# Mutating a minibinder against ErmA

The binder covered a largely nonpolar surface of ErmA, an rRNA adenine N-6-methyltransferase from Bacillota. This surface comprised the edge and face of a β-sheet, part of a neighbouring helix, and loops rich in aromatic side chains. All structures and outcomes here were computed, so experiments might tell a different story.

Target sequence: MQFKFPKNQSYKIFGNIPYNISTDIIRKIVFDSIADEIYLIVEYGFAKRLLNTKRSLALFLMAEVDISILSMVPREYFHPKPKVNSSLIRLNRKKSRISHKDKQKYNYFVMKWVNKEYKKIFTKNQFNNSLKHAGIDDLNNISFEQFLSLFNSYKLFNK

Starting binder, 92 residues: EDEDDYDYIAIPLAILFKKNGKLIVKFIAFESKKNKNAIIRIYEKEGEVKDFDEVYELYQEFVKEIKKKNPKVFLTVPKREALELEYEGVEK

In silico complex, binder last:
């Protein structure tokens, strides 16, 4: 059974999603729809993971949308009441930061990087030079822009 | 009511768009088996709305239809205040 989002008109999406299947739903919204703006209420921990560049989901989403946590939403605003408070988040669609021809290469790079399989994507010298070029001081705290710099280095080294 | 008492979960979303100068909301809910990610049923309800009161009324009808179709589905329903926060975000 397949749902297809509208393709021939502009629209916005709003809703609340439970965190136990939130990854699948947010992927459908971002990758299967053309919504310009998306407002979701999600569990707070899930909202934090969307901004965490150590997670593959965050790196895939951030290429396509700008993500903001706007406010806390008390758990009392739902029935049945969830166990934890939620967050209102906003996703704004943007021009993808990854070209169509690079999508498969980006997928591979993301998965190797988040699994810390650095030797499969860089030699030792390439790794050190890529970190220096990206201005990365702490592997546990990388911005999306720094991550894109790493990917661009990877592409350069693997023409 | 507790999520652990149910075999199925439904997740509602709203798509908001304009058609011929009129504001249309389309509610969609994805039903899955608990602890699985595969969608087994989709619910849809669409209507023209003039303001949030009409959005909320249509949403309440949608929830009733879901529960009528599968009374054993777990569905976390936002109170008016939560749904309004989401709506105000997209309206602006």
């Amino acid at each position: 059974m397949q749902f297809k989002f509208p393709k021939n008109q502009s629209y916005k999406i709003f809703g609340n999603i439970p965190y136990n299947i939130s990854t699948d739903i947010i992927r459908k919204i971002v990758f299967d729809s053309i919504a310009d703006e998306i407002y979701l209420i999600v569990e707070y921990g899930f909202a934090k993971r969307l901004l965490n560049t150590k997670r593959s989901l965050a790196l895939f989403l951030m290429a396509e949308v700008d993500i903001s946590i706007l406010s806390m939403v008390p758990r009392e605003y739902f029935h049945p009441k969830p166990k934890v408070n939620s967050s209102l988040i906003r996703l704004n669609r943007k021009k993808s930061r990854i070209s169509h021809k690079d999508k498969q290469k980006y997928n591979y790079f993301v998965m190797k990087w988040v699994n810390k399989e650095y030797k499969k994507i860089f030699t030792k010298n390439q790794f050190n030079n890529s970190l220096k070029h990206a201005g990365i001081d702490d592997l546990n705290n990388i911005s999306f822009e720094q991550f894109l710099s790493l990917f661009n280095s990877y592409k350069l080294f693997n023409k | 009511e507790d999520e652990d008492d149910y075999d199925y979960i439904a997740i509602p979303l709203a798509i908001l768009f304009k058609k011929n100068g009129k504001l249309i909301v389309k509610f969609i809910a994805f039903e899955s088996k608990k602890n699985k990610n595969a969608i087994i049923r989709i619910y849809e309800k669409e209507g023209e709305v003039k303001d949030f009161d009409e959005v909320y009324e249509l949403y309440q009808e949608f929830v009733k239809e879901i529960k009528k179709k599968n009374p054993k589905v777990f569905l976390t329903v936002p109170k008016r205040e939560a749904l309004e926060l989401e709506y105000e975000g997209v309206e602006k």

Target residues are always labelled as such; all others belong to the binder. The binder's first strand paired with the target's sheet, A14 and L16 making backbone hydrogen bonds to target F14 and K12. A binder loop ran along target residues 76–80, and the second helix lay across target F14, Y39 and Y77. Each trial mutated the best design so far, called the template.

## Trial 1: P78M and E86L

Judged against the starting template, the P78M/E86L variant's predicted hold on ErmA was firmer. In the second helix, L86 gave up glutamate's hydrogen bonds to the backbone of target G15 and N16, but kept touching target F14, G15 and I41 and added target Y39 and L40. Loop residue M78 met target N16 and F78, as proline had. Leucine plausibly suited this greasy patch better than a charge, although neither mutation was tested alone. Both were carried forward.

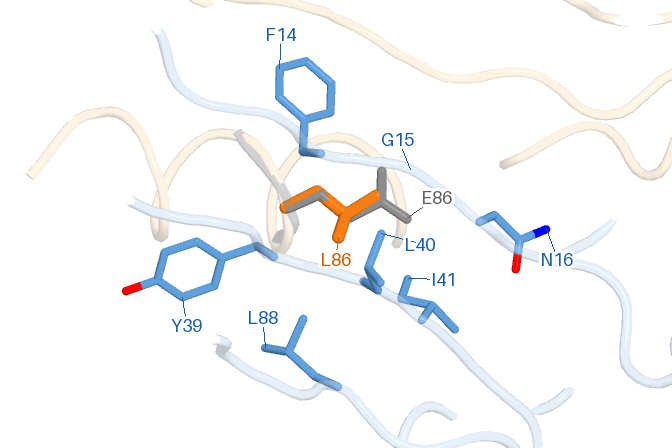
E86L among target F14, G15, Y39, L40 and I41, with the old side chain gray, the new one orange and target residues blue. Here and below, any dashes link polar atoms that lie close in one sampled model; the description keeps to bonds found in a majority of the models.

## Trial 2: E1M and T76S

Carrying E1M and T76S, the binder was expected to bind much like the template, which was retained. Residue 1 only grazed target P80 in either form. In the loop, S76 exchanged threonine's contact with target F78 for hydrogen bonds to target N16, perhaps an even trade.

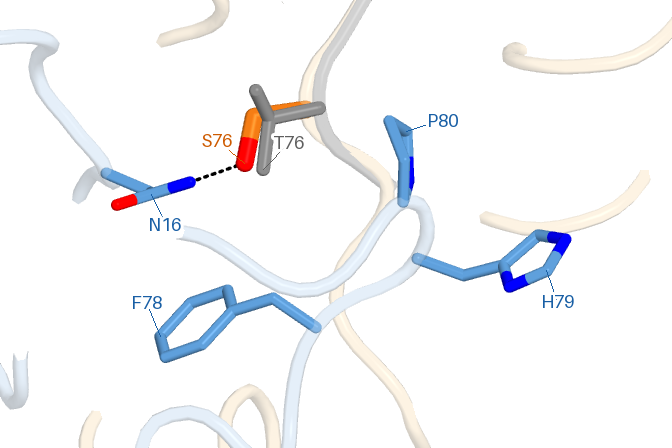
T76S beside target N16, F78, H79 and P80.

## Trial 3: L16I and F74Y

L16I with F74Y was predicted to leave binding essentially unchanged, and neither was kept. Strand residue 16 held target K12 through its backbone, which isoleucine could do equally well. In the loop, tyrosine preserved the aromatic ring resting against target P80.

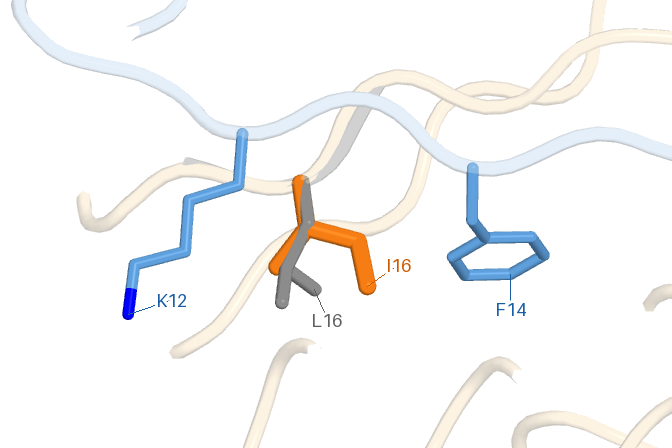
L16I beside target K12 and F14.

## Trial 4: L13V and M78Y

L13V and M78Y together greatly weakened modelled affinity and were discarded. On the first strand, L13 had reached target F5 and I29, whereas the shorter valine only skimmed the surface. Y78 kept methionine's partners and added target G15 and a hydrogen bond to the target N16 backbone. Lost nonpolar packing, an awkwardly accommodated ring, or both could have been responsible.

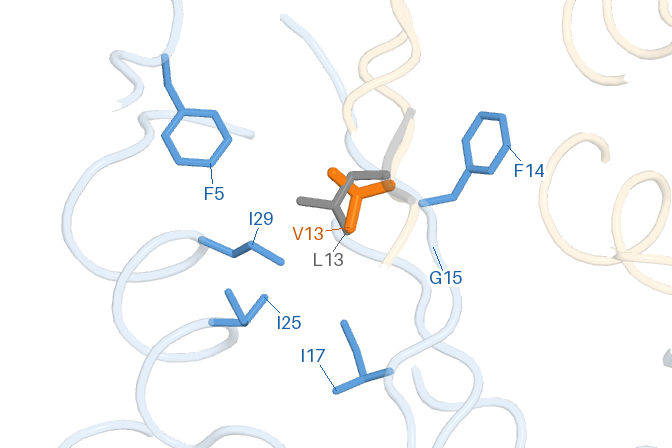
L13V among target F5, F14, I17 and I29.

## Trial 5: I9F and I40R

The I9F/I40R form was computed to grip ErmA about as tightly as the template, which stayed. F9 gave the first strand a new contact with target I21, while R40, on the third strand, lost isoleucine's faint touch on target M1. The added packing brought no evident net benefit.

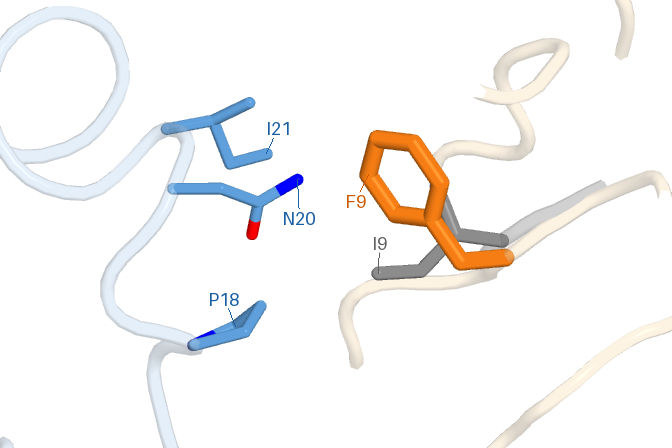
I9F near target P18, N20 and I21.

## Trial 6: F17Q and L83R

Compared with the template, the F17Q/L83R variant had a looser predicted hold and was dropped. Strand residue Q17 still met target Y11 but lost target Q9. In the helix, L83 had rested on target F14, whereas arginine found no stable partner. Both mutations replaced nonpolar side chains with polar ones, so either might explain the loss.

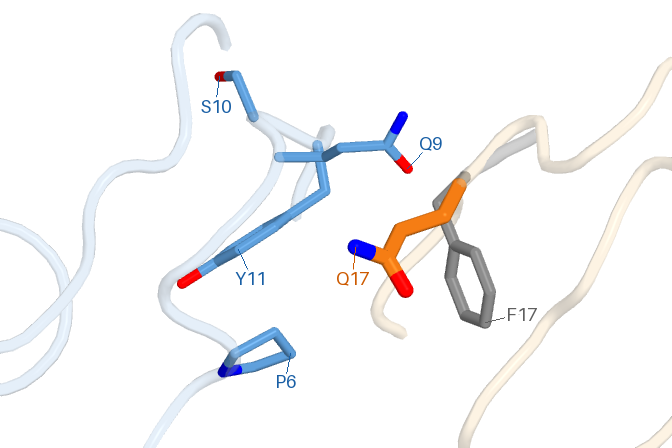
F17Q beside target P6, Q9, S10 and Y11.

## Trial 7: N35G and V90A

With N35G and V90A, the binder was predicted to be neither stronger nor weaker, so the template stood. Loop position 35 made no lasting target contact either way. At the helix end, alanine retained valine's contacts with target K12, F14 and Y39, and its backbone hydrogen-bonded to target K12. A smaller side chain apparently sufficed.

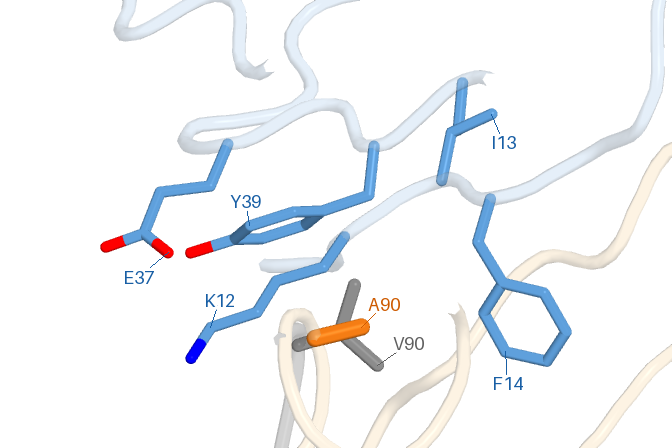
V90A beside target K12, F14 and Y39.

## Trial 8: M78F and V90N

M78F with V90N was predicted to weaken binding severely, and the pair was rejected. Both positions kept their partners, with binder F78 adding target G15 and the N90 backbone bonding to target K12, so these contacts did not explain the drop. Asparagine may have been costly to bury beside aromatic rings. Alternatively, a ring at position 78 may have fitted poorly, echoing trial 4.

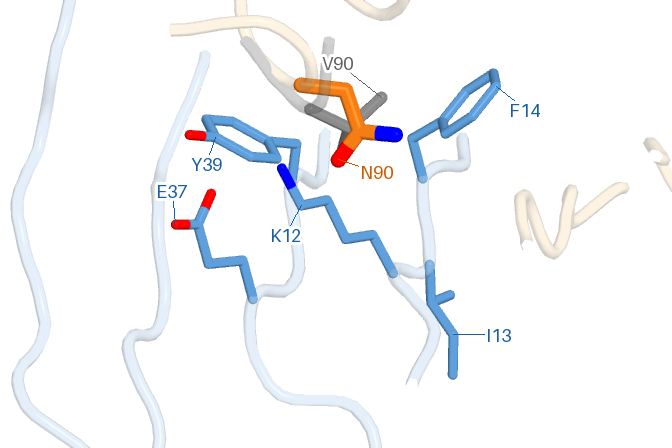
V90N beside target K12, F14 and Y39.

## Trial 9: E1V and N37R

E1V and N37R left computed affinity about where it was, and neither was adopted. Residue 1 still only brushed target P80. Loop residue R37 turned a marginal contact with target D24 into a salt bridge. Such pairs often yield little because both charges must shed water, which may have applied here.

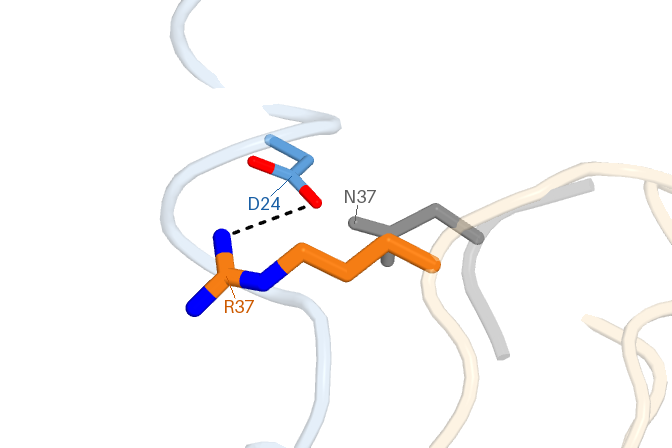
N37R beside target D24.

## Trial 10: L13Y and G89R

The L13Y/G89R form gripped about as tightly in the model, leaving the template in place. Y13 kept target F5 but lost target I29. In the helix, R89 replaced glycine's backbone hydrogen bond to target Y39 with packing against target Y39, L70 and L88. Gains and losses may have cancelled.

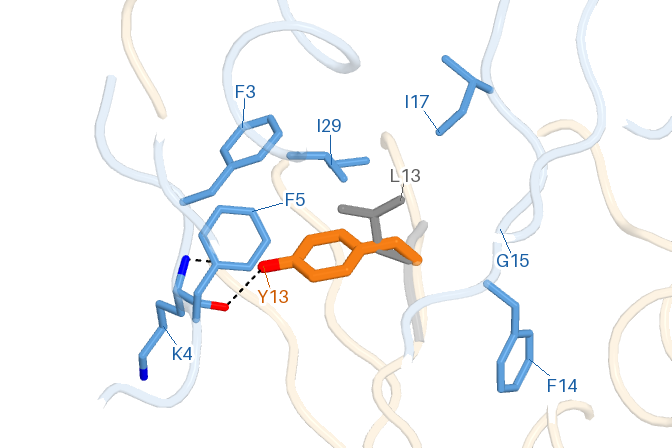
L13Y among target F3, F5, I17 and I29.

## Trial 11: E3Y and L85F

Against the template, the E3Y/L85F variant's predicted hold was neither firmer nor looser, and it was set aside. Near the N-terminus, Y3 settled against target N20, which glutamate had scarcely reached. Helix residue F85 met target V73 and Y77 just as leucine had, so the larger side chain found no new partner.

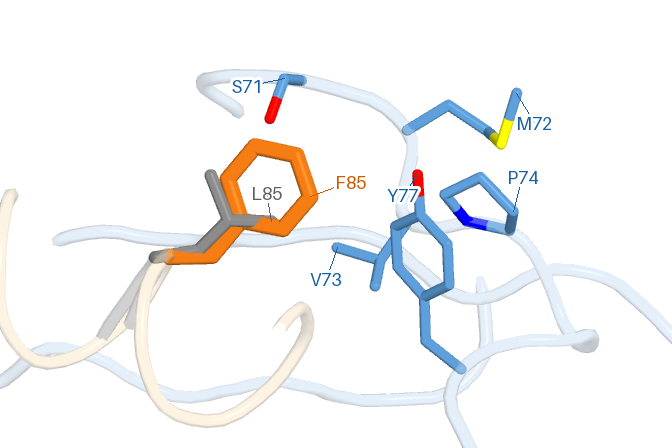
L85F beside target V73, P74 and Y77.

## Trial 12: F74Y and K79Q

Carrying F74Y and K79Q, the binder was expected to match the template, which was kept. Y74 again lay against target P80. Loop residue Q79 lost lysine's hydrogen bond to the target E76 backbone and its contact with target F78. It preserved packing and backbone pairing with target Y77, possibly the more important interactions.

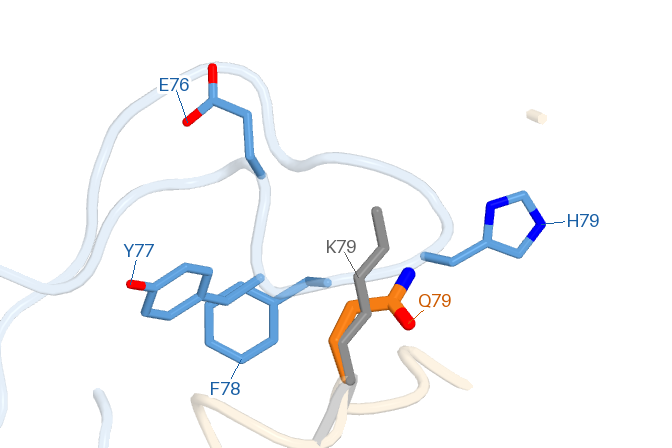
K79Q beside target E76, Y77, F78 and H79.

## Trial 13: I9V and Y87W

I9V with Y87W was predicted to strengthen binding, and both entered the template. Strand position 9 had no steady target contact before or after. In the helix, tryptophan reached target F14, which tyrosine had not consistently touched in the template. Elsewhere, F27 lost target F14 and V90 gained a backbone hydrogen bond to target K12. The broader ring was the likelier contributor, though it was never tested alone.

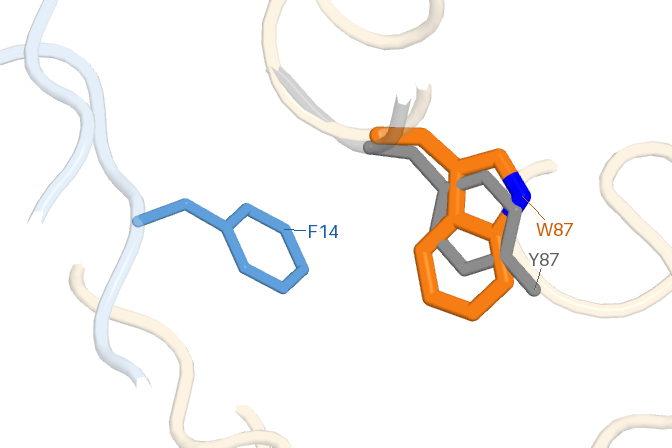
Y87W beside target F14.

## Trial 14: N37S and L83F

N37S and L83F left predicted affinity level with the new template and were not retained. S37, like asparagine, hardly met target D24. F83 took over leucine's contact with target F14, suggesting that either nonpolar side chain could serve where arginine had lost contact.

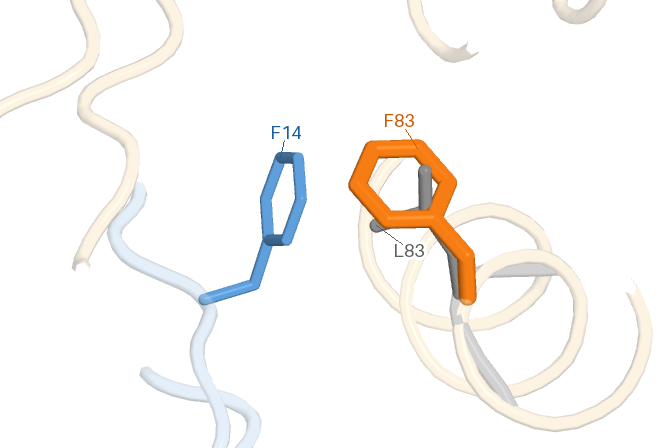
L83F beside target F14.

## Trial 15: I11Y and I15L

The I11Y/I15L form was modelled as gripping about as tightly as the template, which remained. On the first strand, Y11 kept target P18 and I21, while L15 kept target P6 and Y11 and added target I13. Both sites seemed to tolerate a new shape when packing was preserved.

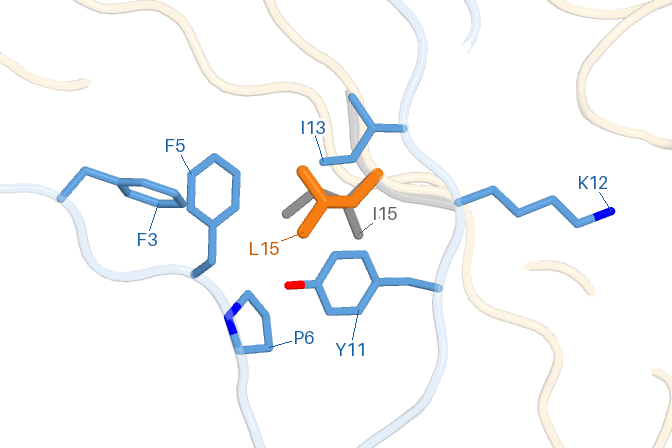
I15L among target F5, P6, Y11 and I13.

## Trial 16: I11F and V90A

The I11F/V90A variant's computed hold was comparable to the template's, so it was not carried forward. F11 extended beyond target P18 and I21 to target I17 and I25. A90 stopped packing against target K12 but kept its backbone bond there and its aromatic neighbours. Broader contact at position 11 brought no evident net gain.

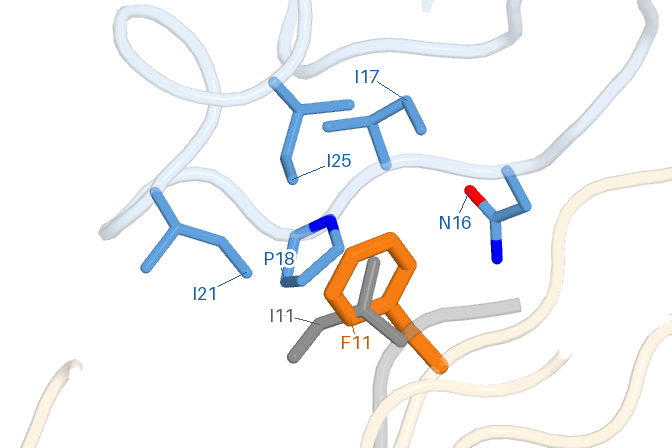
I11F among target I17, P18, I21 and I25.

## Trial 17: F30L and A82V

With F30L and A82V, the binder was predicted to be weaker than the template, and both were discarded. On the second strand, L30 still touched target F3. In the helix, V82 reached beyond target F78 to target I41 and Y77, but nearby L85 lost target V73 and Y77. Valine may have wedged the helix away, or leucine may have replaced the aromatic ring poorly.

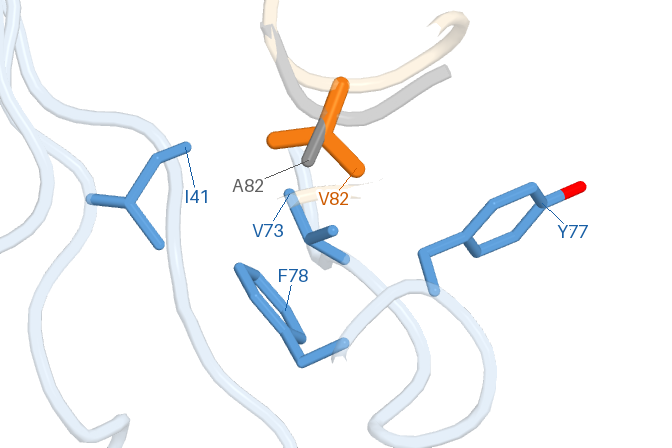
A82V among target I41, V73, Y77 and F78.

## Trial 18: L16W and V90F

L16W and V90F sharply reduced predicted affinity and were rejected. W16 kept its backbone pairing and added packing against target K12 and F14. F90 lost target F14, target Y39 and its hydrogen bond to target K12, while W87 also lost target F14. The large new rings may have crowded the helix off this patch, although their separate effects were unresolved.

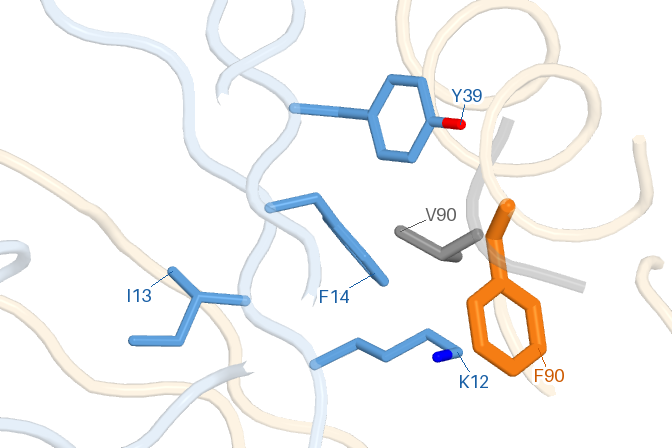
V90F beside target K12, I13, F14 and Y39.

## What ErmA wanted from a binder

The best design overall carried I9V, P78M, E86L and Y87W. It was predicted to bind better than the start, with a confidently modelled interface.

Final binder: EDEDDYDYVAIPLAILFKKNGKLIVKFIAFESKKNKNAIIRIYEKEGEVKDFDEVYELYQEFVKEIKKKNPKVFLTVMKREALELLWEGVEK

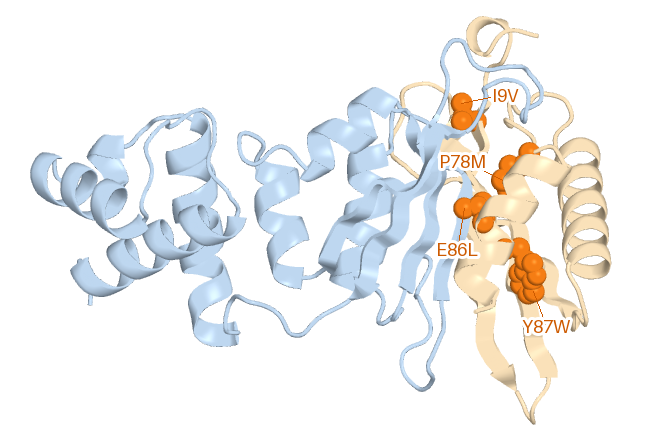
The final complex, with the target pale blue, the binder pale orange and side chains that differ from the start as orange spheres.

Backbone pairing through A14, L16, V77 and K79 anchored the modelled interface. Nonpolar L13, I15, F17, I28, F30 and I42 covered the target's N-terminal region. Around target F14 and Y39, the predictions favored a hydrophobic helix face: leucine or phenylalanine at 83, leucine at 86, tryptophan at 87, and a small valine or alanine at 90. They also favored keeping methionine at 78 and alanine at 82, both against target F78.

The predictions disfavored variants with aromatic rings at 78, asparagine or phenylalanine at 90, tryptophan at 16, valine at 13 or 82, leucine at 30, or polar replacements at 17 and 83. Because mutations came in pairs, each warning remained tentative. Extra contacts at positions 3, 9, 11 and 37 brought no clear predicted gain, and the designs that fared best covered the target's sheet with nonpolar side chains sized to fit.